# Reshaping a minibinder against DNA polymerase III subunit chi

The binder covers a surface of gammaproteobacterial DNA polymerase III subunit chi made mostly of loops. Phenylalanines, prolines and alanines form a nonpolar patch, accompanied by polar side chains and exposed backbone. All structures and binding outcomes here are computed predictions rather than measurements.

Target sequence: MTHVDFYVLDTTDETARLRAVCRLAQDVFSAARQLHIHTQDAPQTQRLDSLLWTFQDISFLPHAVAQTGTRTAPITLRHDYTPEAGIDVLINLAVEPPAFFSQFERVIEIVDEQPAVRKAGRTRYRFYRDRGYPLQHHPLNA

Starting binder, 74 residues: MKKGEISSEELERAEREAERRLGRKLTKREKNLFFASLYFARGIGMSDEDVIEYVVKNGFAKALEYFKERYKKQ

This is the structural model for those sequences.
Amino acid sequence: MTHVDFYVLDTTDETARLRAVCRLAQDVFSAARQLHIHTQDAPQTQRLDSLLWTFQDISFLPHAVAQTGTRTAPITLRHDYTPEAGIDVLINLAVEPPAFFSQFERVIEIVDEQPAVRKAGRTRYRFYRDRGYPLQHHPLNA
Amino acid sequence: MKKGEISSEELERAEREAERRLGRKLTKREKNLFFASLYFARGIGMSDEDVIEYVVKNGFAKALEYFKERYKKQ
């Protein structure tokens, strides 16, 4: 059964939010889990890809932009894309919960104090709650 | 970005071969460690066969550590 974890950042800086994604990706990889990061749009995909590449001082996160019909790396990211089955964890950065969220054992939602991010996060929280998915909140250091 | 990438078919084939040599199915955790090892090994020009041989002799956790460290040093 899919479990949903909301990580709550005390910031309005989108770069800080994306760096937190990189730290969570490190945690997922360290736990020997495969990860897909669902982004909102192409600019966010490119920005996060760049951050993951430069974040790797000591972590060396094996990642790639996802491609149809392949498992390109243990960590994949992309907007407007349905990942293949068998990936363990989803990080969602899109406004809507992706239609495929329930194929993952764990969904990570990352919200902060940016008004649009906070509003969209509350809507996604209600979506999961109203459907009876297990939900937890966690503070996340920026 | 293309370094270490593997197709789903290639990954499944490598998994089946590892299972054949070990005489058992891989656990989900083992598949994840193996995938990461293949990714790093391909990134330094080593074959899927090299990874399979190493895994069979040394186990999945040691394989990942080995190939990741070699990847970092290139």

The binder's second helix lays F35, A36, Y39 and F40 across target F29, P62, A73 and P74, while binder N32 hydrogen bonds to target Q34 and D88. From the binder's fourth helix, Y71 and K72 rest against target F60. Mutated positions always belong to the binder, and each candidate is made from the best design so far.

## F to V at position 35

This candidate carries F to V at position 35, and the predicted verdict is an impaired binder. Phenylalanine lies against target Q34, R71, A73 and P74, whereas valine only grazes P74. The short side chain probably leaves this site underfilled, so phenylalanine stays.

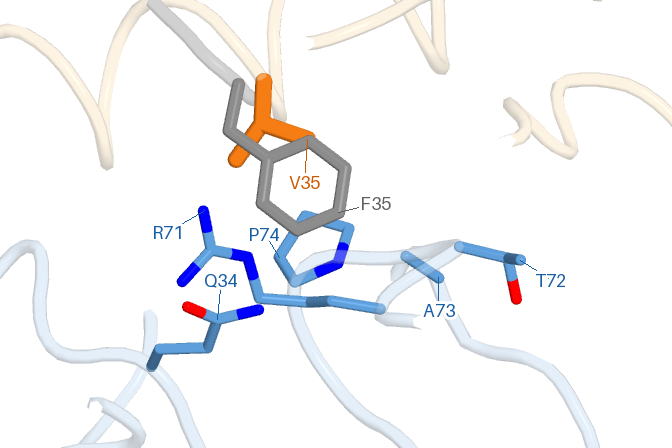
F to V at position 35, with the old side chain gray, the new one orange, and target Q34, R71, A73 and P74 blue. Dashes in these pictures mark polar contacts in a single prediction; the text counts only contacts that most of the models share.

## K to W at position 72

K to W at position 72 gives a predicted loss of affinity. Tryptophan keeps lysine's contact with target F60 and also reaches D57. The contacts do not explain the loss, and the mutation is dropped.

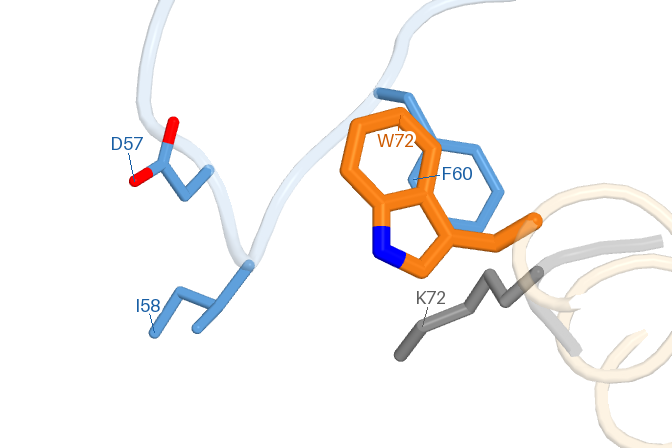
K to W at position 72, beside target D57, I58 and F60.

## Y to W at position 39

Here Y to W at position 39 is examined, and predicted binding is enhanced. Both rings cover target P62, A73 and P74, but the hydrogen bond moves from the backbone of target H63 to that of T72. The broader indole may fit these loops better. Binder I6 also gains a backbone hydrogen bond to target R71 as binder S8 loses its bond there. Tryptophan is carried forward.

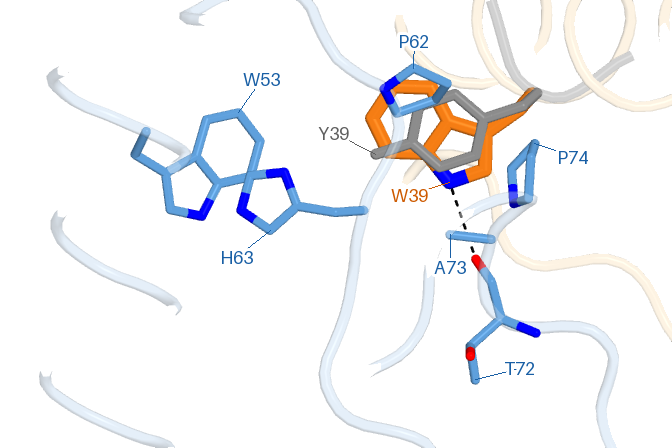
Y to W at position 39, among target P62, H63, T72, A73 and P74.

## E to D at position 5, F to Y at position 35

With E to D at position 5 and F to Y at position 35, modelled recognition is poorer than in the best design so far. Tyrosine preserves the ring's contacts and adds hydrogen bonds to the backbone of target R71 and A73. The shorter aspartate, in the binder's opening loop, keeps target T72 but loses T70. Either mutation could be responsible, and neither is kept.

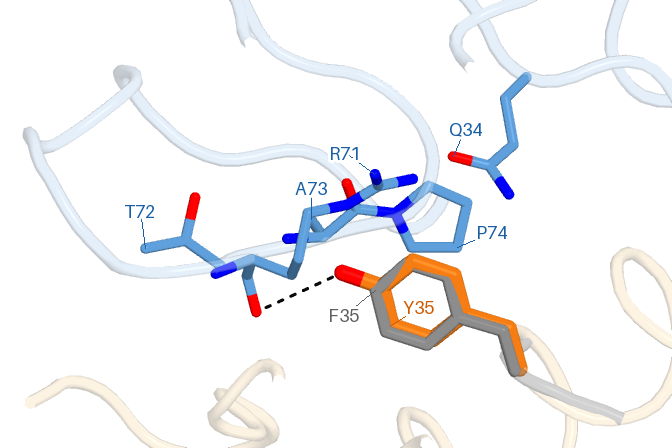
F to Y at position 35, beside target Q34, R71, A73 and P74.

## W to Y at position 39, K to Y at position 72

For W to Y at position 39 with K to Y at position 72, the predicted verdict is a greatly impaired binder. Beforehand, tryptophan bonds to the backbone of target T72 and lysine touches target F60. The candidate cannot be placed reliably on the target, so its contacts offer no explanation. It is set aside.

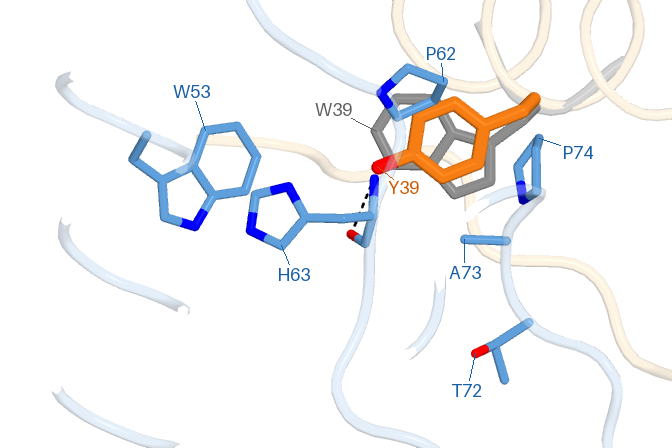
W to Y at position 39, with target P62, H63, T72 and P74.

## N to I at position 32, K to L at position 72

N to I at position 32 with K to L at position 72 brings a large predicted loss of affinity. Asparagine hydrogen bonds to target Q34, D88 and the backbone of A32. Isoleucine touches target F29, A32, R33 and Q34 but cannot make those bonds, a plausible cost. Leucine still meets target F60, though its share of the loss is unknown. Both are discarded.

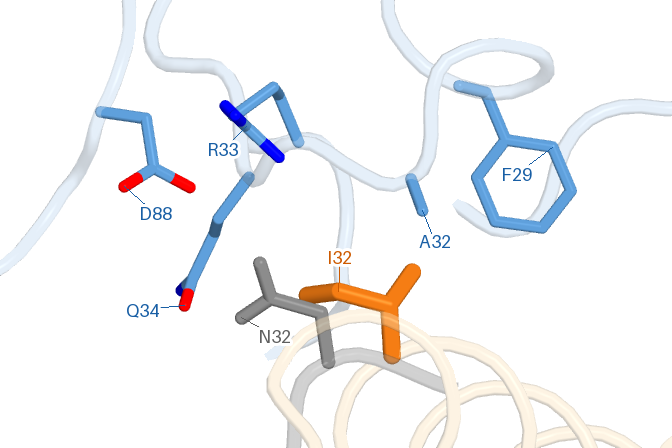
N to I at position 32, near target F29, A32, Q34 and D88.

## L to I at position 33, Y to L at position 71

Here L to I at position 33 and Y to L at position 71 are examined, and computed binding is sharply diminished. Position 33 still touches target A32, and position 71 still touches target F60. An aromatic ring may suit F60 better than leucine does, but the contacts do not settle the cause. The pair is dropped.

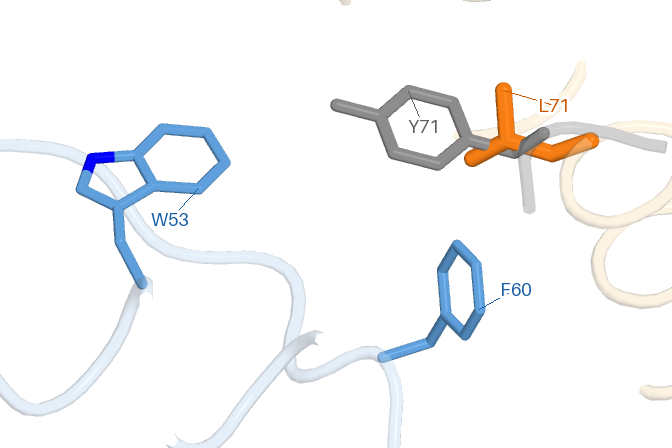
Y to L at position 71, beside target W53 and F60.

## W to Y at position 39, F to Y at position 67

With W to Y at position 39 and F to Y at position 67, predicted recognition is far poorer. Position 39 returns its hydrogen bond to the backbone of target H63, and binder I6 loses its bond to target R71, undoing changes that came with tryptophan. Position 67 makes no stable target contact in either form, though it could act within the binder. Neither mutation is retained.

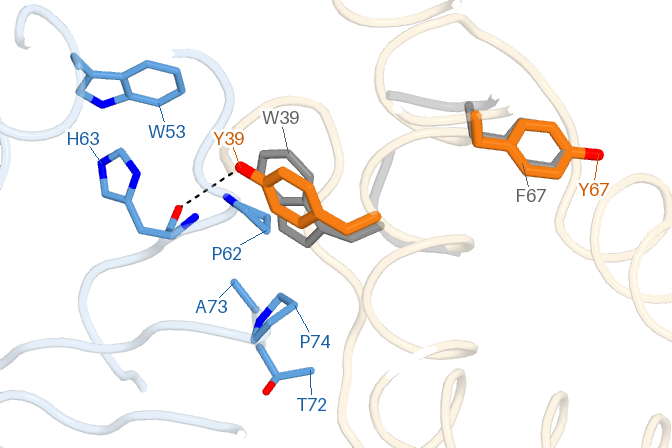
W to Y at position 39 and F to Y at position 67, with target P62, H63 and T72.

## S to D at position 8, A to H at position 36

The candidate with S to D at position 8 and A to H at position 36 is predicted to be impaired. Aspartate, in the first helix, forms a salt bridge with target R71 but approaches the negatively charged E84. Histidine adds target A32 and P74 to alanine's contact with F29. Charge repulsion, or a polar ring on a nonpolar patch, may outweigh these additions. Both are dropped.

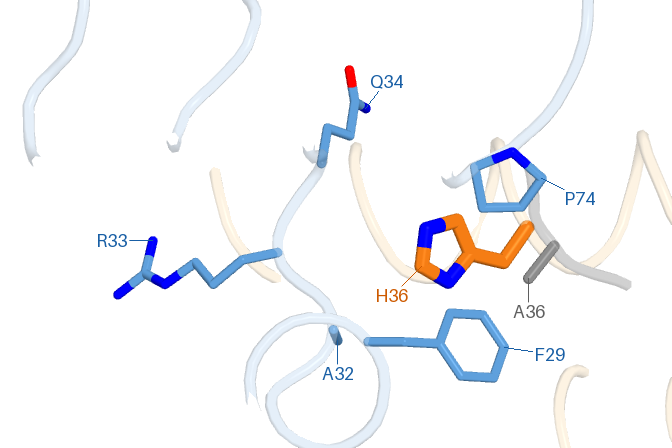
A to H at position 36, near target F29, A32 and P74.

## F to S at position 35

F to S at position 35 causes a large predicted loss of affinity. Serine gives up target Q34 and R71 and only brushes A73 and P74. Binder I6 and L11 also lose interactions with target R71, suggesting that in this design the ring helps organize its neighbors. Phenylalanine remains.

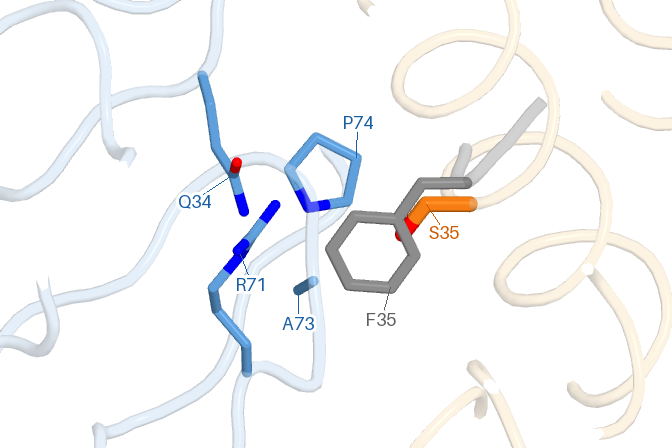
F to S at position 35, facing target Q34, R71, A73 and P74.

## M to P at position 1, F to Y at position 40

Here M to P at position 1 and F to Y at position 40 are examined, and predicted binding is enhanced. Proline meets target W53, where methionine has no lasting contact. Tyrosine keeps target P62, adds F29 and hydrogen bonds to the backbone of F60. Either could supply the gain, and both are carried forward.

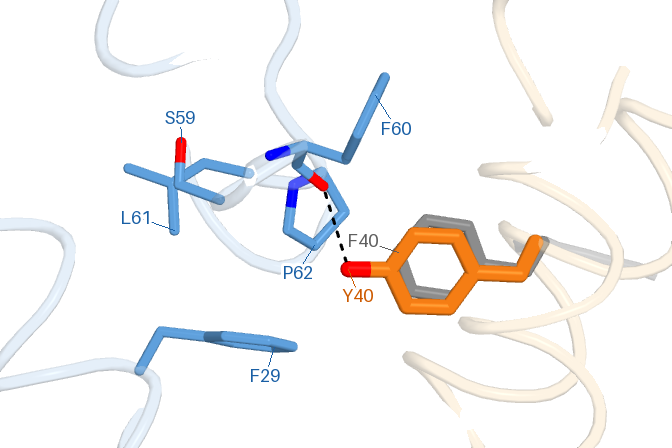
F to Y at position 40, beside target F29, F60 and P62.

## E to D at position 5, K to R at 28, L to F at 33, Y to F at 40

With E to D at position 5, K to R at 28, L to F at 33 and Y to F at 40, modelled recognition is far poorer. Arginine preserves the salt bridge to target D88, and position 33 stays on target A32. However, aspartate only skims target T72, and position 40 loses target F29 and the bond to F60. The cost may be shared, and none is kept.

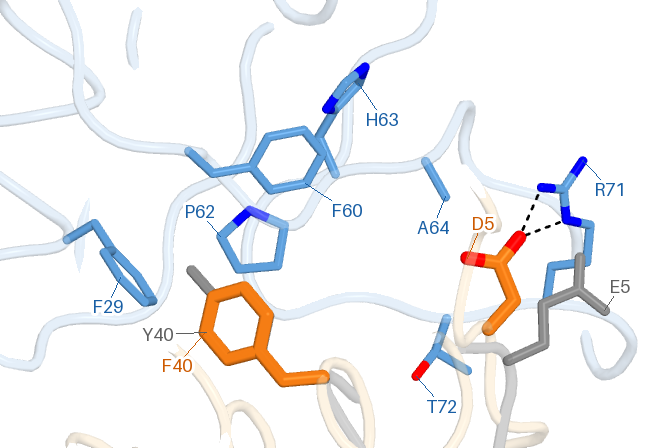
Y to F at position 40 and E to D at position 5, with target F29, F60, P62 and T72.

## S to N at position 8, F to S at position 35

For S to N at position 8 with F to S at position 35, the predicted verdict is a roughly equivalent binder. Of the ring's partners, serine keeps only target P74. Asparagine replaces glancing contacts with packing against target T72 and a hydrogen bond to E84, while binder K3 gains a salt bridge to target D49. These additions may offset the missing ring. The best design so far is unchanged.

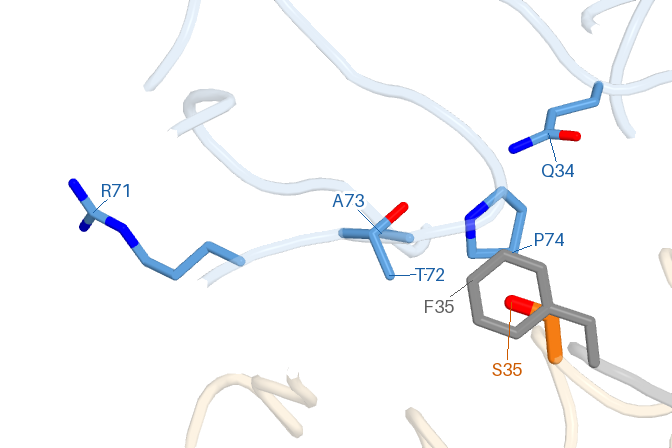
F to S at position 35, near target R71, T72 and P74.

## N to I at position 32, L to K at position 64

N to I at position 32 with L to K at position 64 lowers predicted affinity. Isoleucine stays against target A32 and Q34 but again forfeits asparagine's hydrogen bonds. Lysine, in the fourth helix, loses leucine's nonpolar contact with target F29. Either loss could matter, and both mutations are dropped.

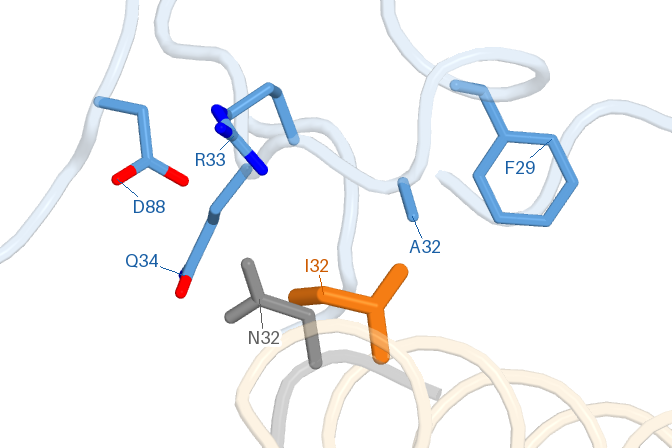
N to I at position 32, facing target A32, Q34 and D88.

## S to N at position 8, N to S at 32, A to M at 36, Y to F at 40

Here S to N at position 8, N to S at 32, A to M at 36 and Y to F at 40 are examined together, and predicted binding is enhanced. Asparagine hydrogen bonds to target E84, and its backbone pairs with that of target G69. Serine preserves the bonds to target Q34 and D88 while withdrawing from A32.

One helical turn away, methionine trades alanine's contact with target F29 for A32, R33, Q34 and P74, perhaps using room that serine frees. Phenylalanine lacks tyrosine's hydrogen bond but covers target F29, F60 and P62. No single mutation can be credited, and all four are carried forward.

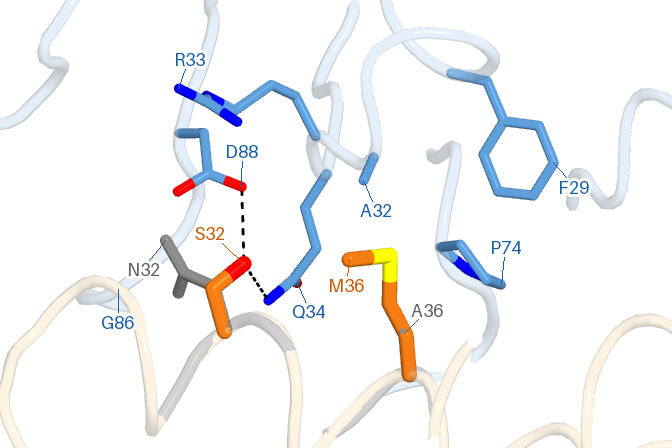
N to S at position 32 and A to M at position 36, with the old binder laid onto the new pose near target A32, Q34, P74 and D88.

## S to H at position 32

With S to H at position 32, predicted recognition is far poorer than in the best design so far. Histidine bonds to target D88 and the backbone of G86, but touches Q34 without a hydrogen bond. Binder R29 also loses its salt bridge to target D88. The bulky ring probably disturbs this polar network, so serine stays.

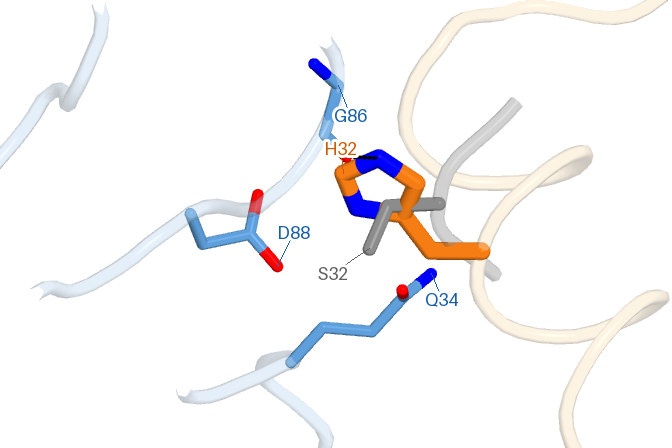
S to H at position 32, beside target Q34, G86 and D88.

## I to R at position 6, S to Q at 7, N to K at 8, Y to F at 71

For I to R at position 6, S to Q at 7, N to K at 8 and Y to F at 71, the predicted verdict is a greatly impaired binder. Beforehand, positions 6 and 8 bond to target R71, G69 and E84, and position 71 touches target F60. Added positive charge near target R71 might be unfavorable, but no reliable pose is available to check this. The candidate is set aside.

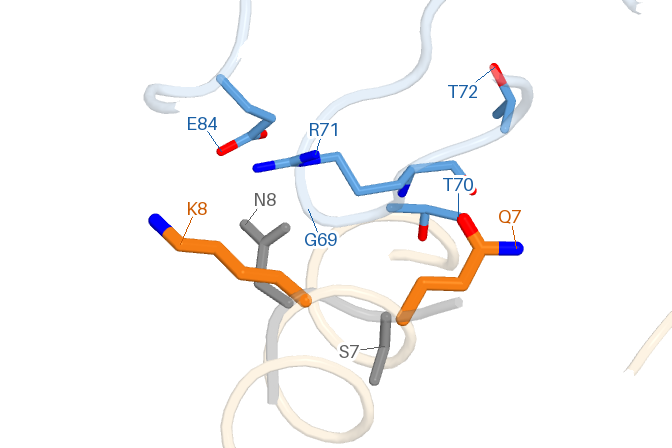
N to K at position 8 and S to Q at position 7, laid onto the earlier design's pose near target G69, R71 and E84.

## What the target asks of a binder

The best design overall: PKKGEISNEELERAEREAERRLGRKLTKREKSLFFMSLWFARGIGMSDEDVIEYVVKNGFAKALEYFKERYKKQ

It carries M to P at position 1, S to N at 8, N to S at 32, A to M at 36 and Y to W at 39, with position 40 back at phenylalanine. Its predicted binding is far better than at the start, and its interface is modelled with confidence.

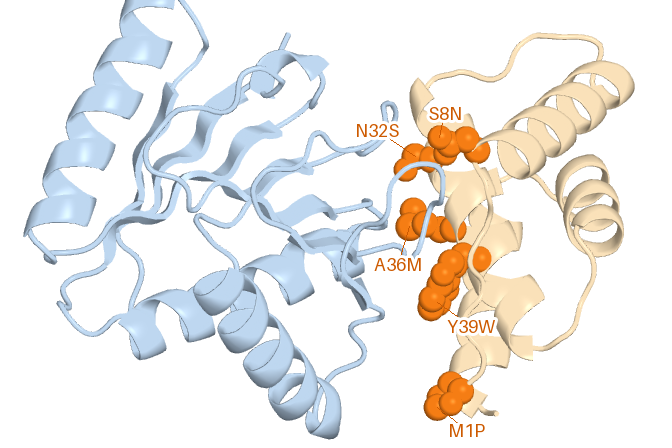
The final complex, with the target pale blue, the binder pale orange and side chains that differ from the start as orange spheres.

The predictions favor large, mostly nonpolar side chains along the binder's second helix. Tryptophan at position 39, over target P62, A73 and P74, is the only gain traced to a single mutation. Phenylalanine suits position 35, although one combination tolerates serine. Methionine at 36 and either phenylalanine or tyrosine at 40 appear in improved candidates, as does proline at 1, always alongside other mutations.

Beside this patch, the predictions favor compact, neutral hydrogen bonding residues: serine or asparagine at position 32 to engage both target Q34 and D88, and possibly asparagine at 8 for target E84. They disfavor histidine at 32, shrinking position 35 on its own, and tryptophan at 72. Candidates with isoleucine at 32, a charge at 8, or other replacements for binder Y71 and K72 against target F60 also fare worse in prediction, though accompanying mutations leave the cause uncertain.